Sequence variants of a nanobody against a SiaC family protein

The target is the SiaC family regulatory phosphoprotein domain-containing protein from Reichenbachiella.

Target sequence: MEKFLSTPSHTTPYIYFNPEDELLEMKGNSTLVNAREVFGELYQALGNFKKSIYPKLQVNIQLDYFNTSTYKCLLETMIYLKEMKSAGKSIVVNWYYSMEDEDALEQGEDIAQLSGMHLNLVGV

Starting nanobody sequence: QVQLQESGGGLVQAGGSLRLSCTTSGFTVSRFRPSWFRQAPGEEREFVGAIGPRGDTTRYADSVKGRFTISRDNAKNTFYLQMNSLKTEDTAVYYCAATIYPAGKRSEPDAYDYWGQGTQVTVSS

All structures and outcomes described here are computed predictions, and none comes from an experiment.

Round 1 changes P to S at position 34 of the binder (numbered sequentially), in CDR1, and predicted binding is improved. Neither residue keeps a contact with the target, so the effect is probably indirect, perhaps through a less constrained backbone. Binder R31 takes over the salt bridge to target D110, binder R33 switches to target D103, and binder P53 settles against target E106. The edit is carried forward.

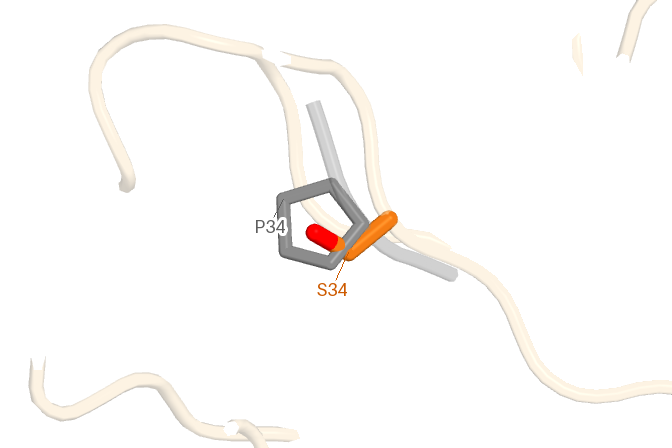
P to S at position 34, with the old side chain gray and the new one orange; target residues, blue in close-ups, are too distant to appear here. The close-ups each come from a single predicted structure, whose polar contacts are dashed; the text follows the consensus of the predictions, so the two can differ.

Round 2 changes R to D at position 31 in CDR1 and is predicted to be strongly damaging. The arginine forms a salt bridge with target D110 and a hydrogen bond with target Q113, whereas aspartate only grazes Q113. A negative charge probably suits this acidic helix poorly, and binder R31 stays.

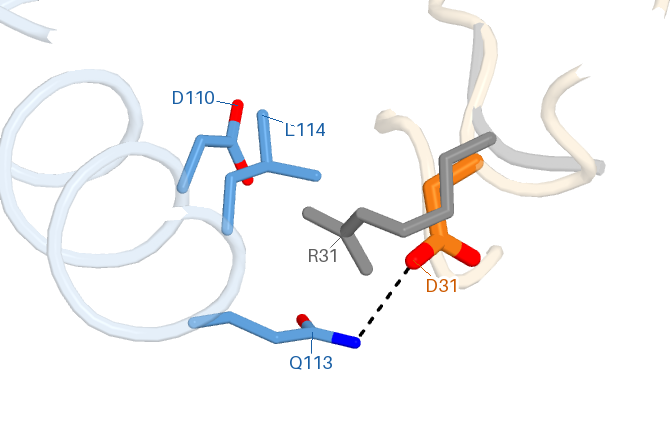
R to D at position 31, with target D110, Q113 and L114.

Round 3 combines G to R at position 52 in CDR2 with P to L at position 102 in CDR3, and the variant is predicted to bind more tightly. Where glycine hardly reaches target E106, arginine forms a salt bridge with target E109. Leucine keeps the backbone hydrogen bond to target Q107 and rests against target D110 instead of Y71. The added charge pair is a plausible source of the gain, but this round does not separate the edits. Both are carried forward.

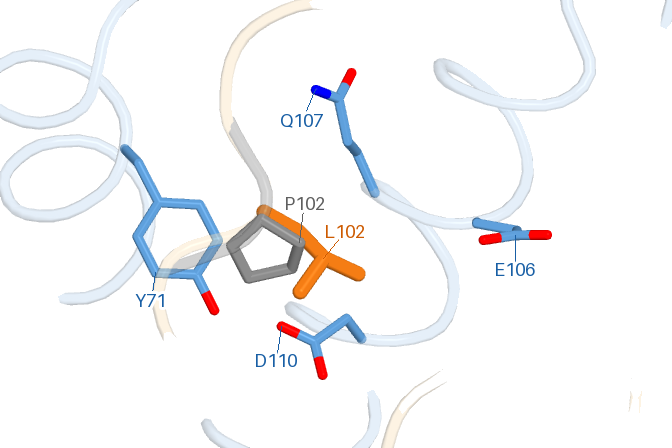
P to L at position 102, with target Y71, E106, Q107 and D110.

In round 4, F to L at position 32 leaves predicted binding unchanged. Neither side chain at this CDR1 position steadily engages the target, which may explain why the ring is dispensable. The best design so far keeps F32.

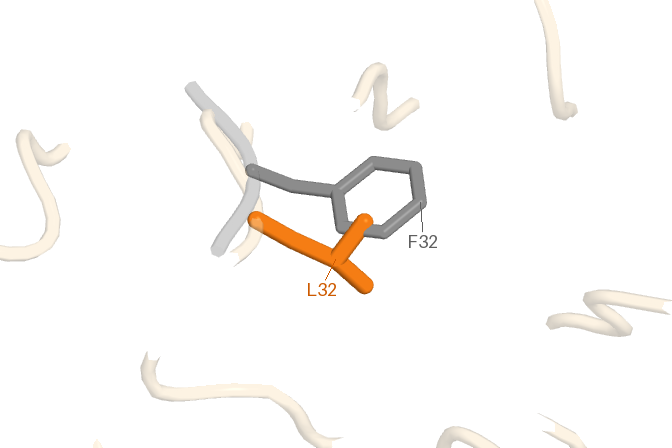
F to L at position 32, with no target residue near enough to be drawn.

Round 5 substitutes R to K at position 52, which is predicted to be tolerated. Lysine preserves the salt bridge with target E109, suggesting that either long, positive side chain can serve. With no gain, the binder keeps R52.

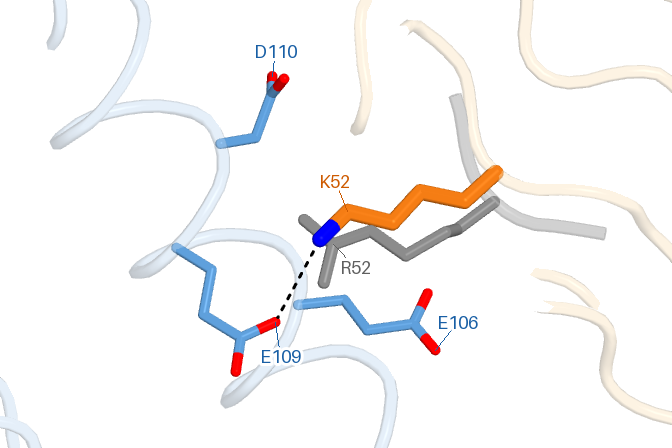
R to K at position 52, with target E106, E109 and D110.

Round 6 changes R to E at position 52, and predicted binding is greatly reduced. The charge that pairs with target E109 is reversed, and the binder can no longer be placed reliably. Set beside the lysine result, this points to repulsion from the acidic patch of target E106, E109 and D110. The edit is dropped.

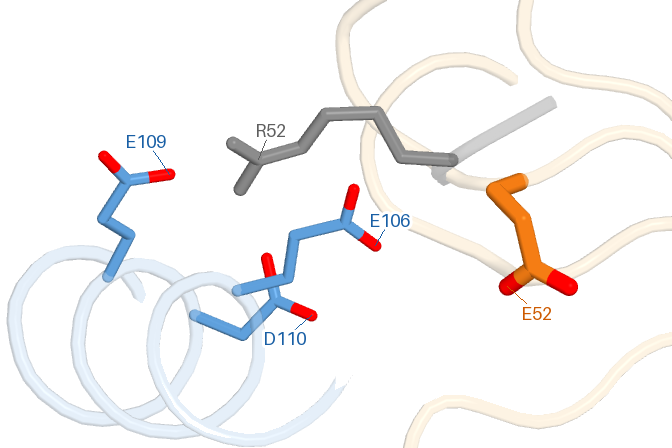
R to E at position 52, with target E106, E109 and D110.

With K to Y at position 105 in CDR3, the round 7 variant is predicted to bind far more weakly. The lysine forms a salt bridge with target D101, hydrogen bonds to the backbone of target D64, and lies against target Y65 and D103. No dependable binding arrangement emerges with tyrosine, whose bulky, neutral ring presumably cannot replace a flexible chain with a charged tip. Binder K105 stays.

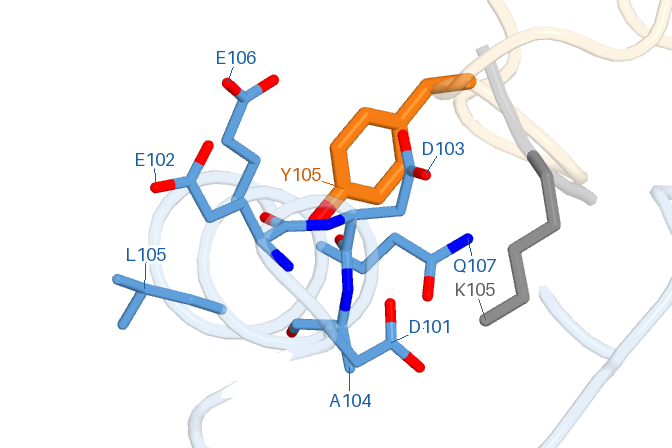
K to Y at position 105, overlaid on the earlier design's pose, with target residues D101 through Q107.

Round 8 pairs R to G at position 52 with L to Y at position 102, and predicted binding is reduced. Glycine gives up the salt bridge to target E109. Tyrosine keeps the backbone hydrogen bond to target Q107 and spreads over target E106, Q107 and D110. The lost charge pair may outweigh the wider packing, although the ring could carry a cost of its own. Neither edit is kept.

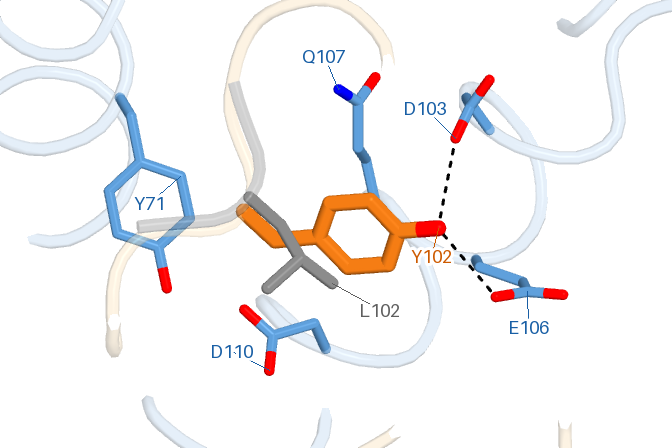
L to Y at position 102, with target Y71, D103, E106, Q107 and D110.

Round 9 changes R to N at position 59 in CDR2 and is predicted to be tolerated. A hydrogen bond to target E102 replaces the arginine's salt bridge and packing there, while binder R106 gains contacts with target E102 and E106. A positive charge therefore seems optional at this position, though the best design so far retains R59.

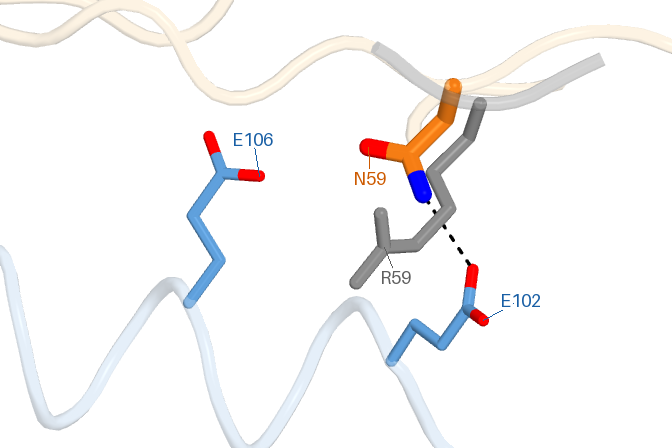
R to N at position 59, with target E102 and E106.

In round 10, R to F at position 54 in CDR2 is predicted to be damaging. Phenylalanine lies against target Q113 and L114 as arginine does, but cannot form its salt bridge with target D110. Packing alone apparently does not make up for the charge in this design, and binder R54 stays.

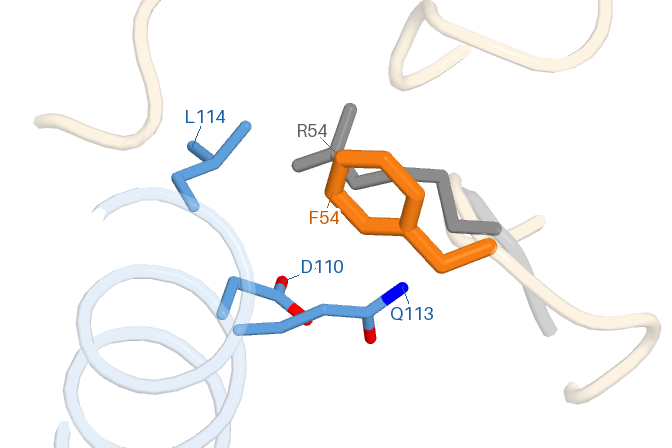
R to F at position 54, with target D110, Q113 and L114.

Round 11 changes Y to N at position 101 in CDR3, and predicted binding is sharply reduced. The tyrosine covers T68, Y71 and K72 on a target helix, and with asparagine the binder's placement becomes uncertain. A small polar side chain probably cannot supply the broad surface that the ring offers. The edit is discarded.

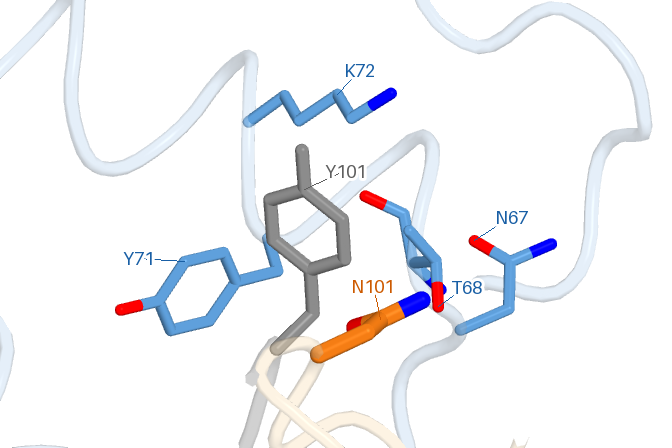
Y to N at position 101, overlaid on the earlier design's pose, with target N67, T68, Y71 and K72.

The round 12 variant, R to S at position 33 in CDR1, is predicted to bind much more weakly. Arginine forms a salt bridge with target D103, whereas serine yields no well-defined complex. Serine may be too short to reach the target's acidic side chains from here, and it is not adopted.

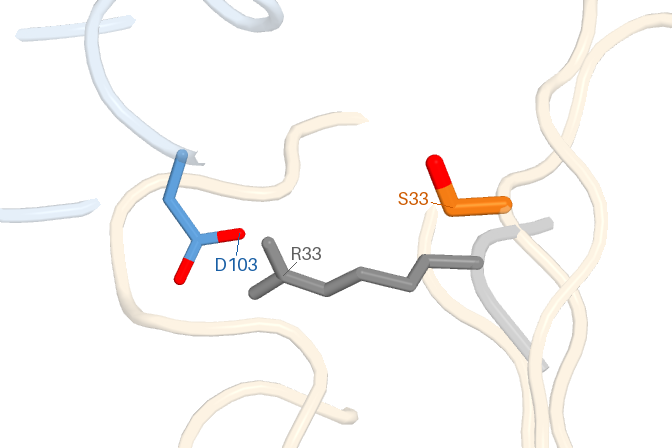
R to S at position 33, with target D103.

Round 13 changes L to A at position 102, and predicted binding is unchanged. Alanine loses the packing against target D110 but keeps the backbone hydrogen bond to target Q107. The main chain thus appears to matter more than the side chain in this design. The binder keeps L102.

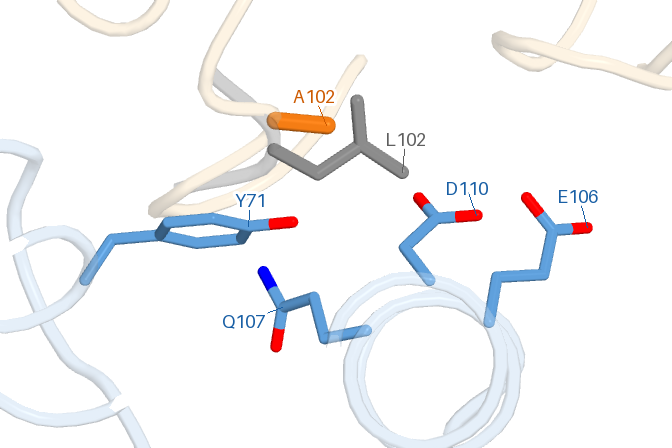
L to A at position 102, with target Y71, E106, Q107 and D110.

Round 14 combines R to H at position 59 with A to Q at position 103 in CDR3, and the pair is predicted to be severely damaging. Beforehand, binder R59 pairs with target E102 and binder A103 sits against target N67; afterwards, the model finds no reliable placement. Since position 59 accepts asparagine, crowding by glutamine at the target loop is the likelier cause, but neither edit is tested alone. Both are dropped.

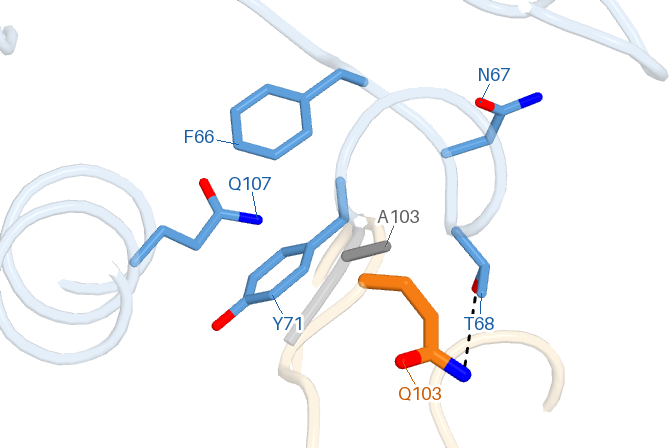
A to Q at position 103, with target F66, N67, T68, Y71 and Q107.

In round 15, R to Y at position 59 and L to P at position 102 together leave predicted binding unchanged. Tyrosine stays against target E102 and trades the salt bridge for a hydrogen bond to target E106. Proline shifts the packing from target D110 to Y71 and preserves the backbone hydrogen bond to target Q107. These exchanges may roughly balance, and neither edit is carried forward.

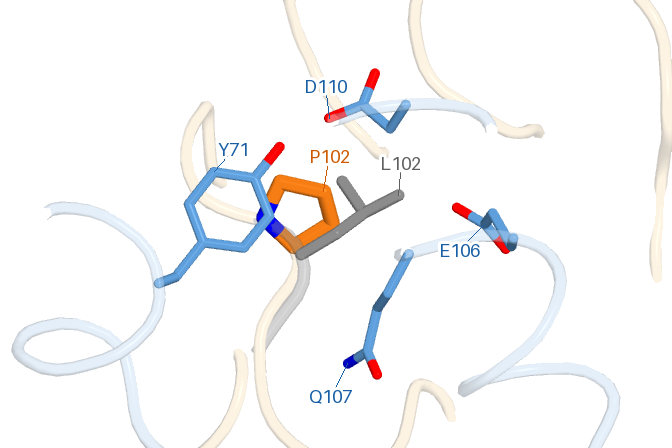
L to P at position 102, with target Y71, E106, Q107 and D110.

Round 16 changes G to A at position 104 in CDR3, and predicted binding is greatly reduced. The glycine backbone hydrogen bonds to the backbone of target F66 and to target Q107, whereas the alanine variant cannot be positioned with confidence. So close an approach may leave no room for a methyl group, or may need a backbone shape that favors glycine. Binder G104 stays.

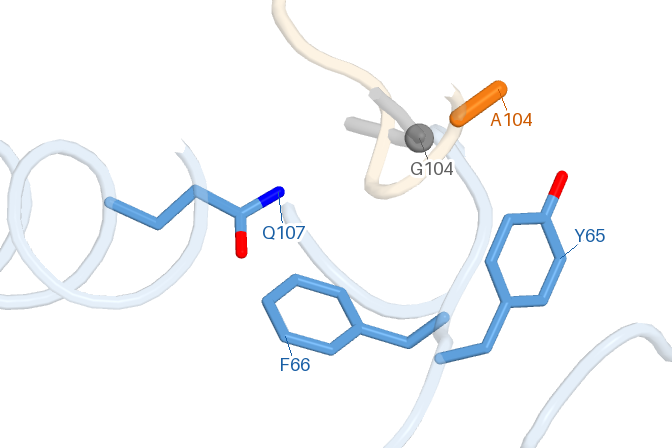
G to A at position 104, with target Y65, F66 and Q107.

In round 17, R to H at position 33 is predicted to be advantageous. The salt bridge to target D103 gives way to a hydrogen bond with target D110. Binder R52 and R106 both gain salt bridges with target E106, and R52 also bonds to that residue's backbone. Histidine seems long enough to reach the target, as serine may not be, and its compact ring may let the neighboring arginines fit better. The edit is carried forward.

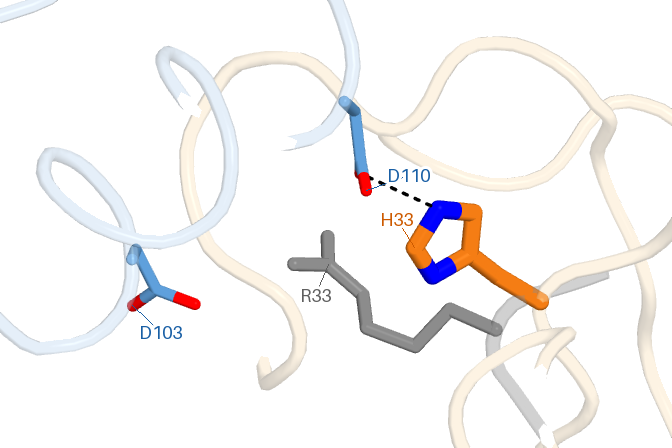
R to H at position 33, with target D103 and D110.

Round 18 changes L to P at position 102, now alongside binder H33, and the variant is predicted to bind far more weakly. Proline keeps the backbone hydrogen bond to target Q107 and touches target Y71. However, binder R52 loses its bond to the backbone of target E106, binder Y101 leaves target L114, and binder E108 no longer rests on target Y65. Proline is tolerated in round 15, with binder R33 and Y59, so its rigidity may be costly only in certain surroundings; the contacts do not fully explain the size of the drop. Binder L102 stays.

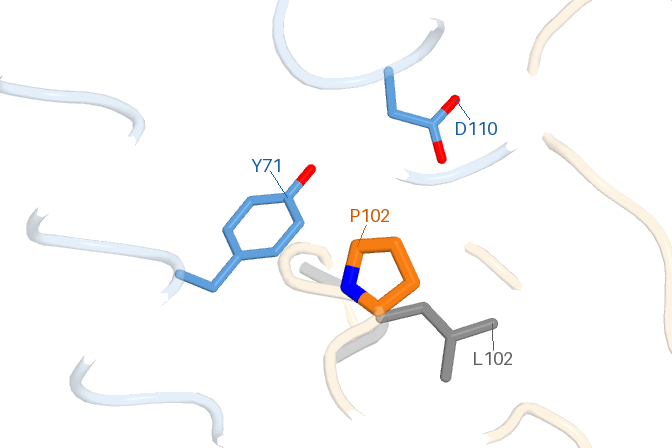
L to P at position 102, with target Y71 and D110.

The best design overall is that of round 17, which is predicted to bind far more tightly than the start. It carries R to H at position 33, P to S at position 34, G to R at position 52 and P to L at position 102.

Final nanobody sequence: QVQLQESGGGLVQAGGSLRLSCTTSGFTVSRFHSSWFRQAPGEEREFVGAIRPRGDTTRYADSVKGRFTISRDNAKNTFYLQMNSLKTEDTAVYYCAATIYLAGKRSEPDAYDYWGQGTQVTVSS

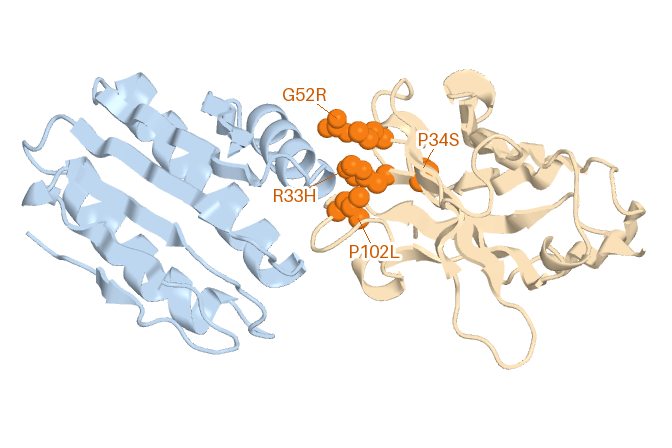
The whole final complex, with the target pale blue, the binder pale orange and the side chains that differ from the start as orange spheres.

The predictions favor a binder whose CDR3 fits closely against the target loop at Y65 to N67 and the adjacent helices. In the binder, that means a broad aromatic side chain at position 101, glycine at 104 for backbone hydrogen bonding, lysine at 105 to reach target D101, and probably a small residue at 103. Binder position 102 contributes mainly through its backbone bond to target Q107, with leucine the safest choice, and binder R106 also engages the acidic surface, though it is never varied.

Facing the acidic target helix from E102 to D110, the predictions favor positive or hydrogen-bonding side chains on the binder: arginine or lysine at 52, arginine at 31 and 54, and histidine ahead of arginine at 33. Binder R31 and R54 make no steady contact in the final model, so their support comes from earlier designs. Serine is preferred to proline at binder position 34, while positions 32 and 59 are more permissive. The changes that the predictions disfavor are acidic residues at 31 or 52, serine at 33, asparagine at 101, aromatic replacements for the charges at 54 and 105, added bulk at 104 and probably 103, and proline at 102 when histidine occupies 33.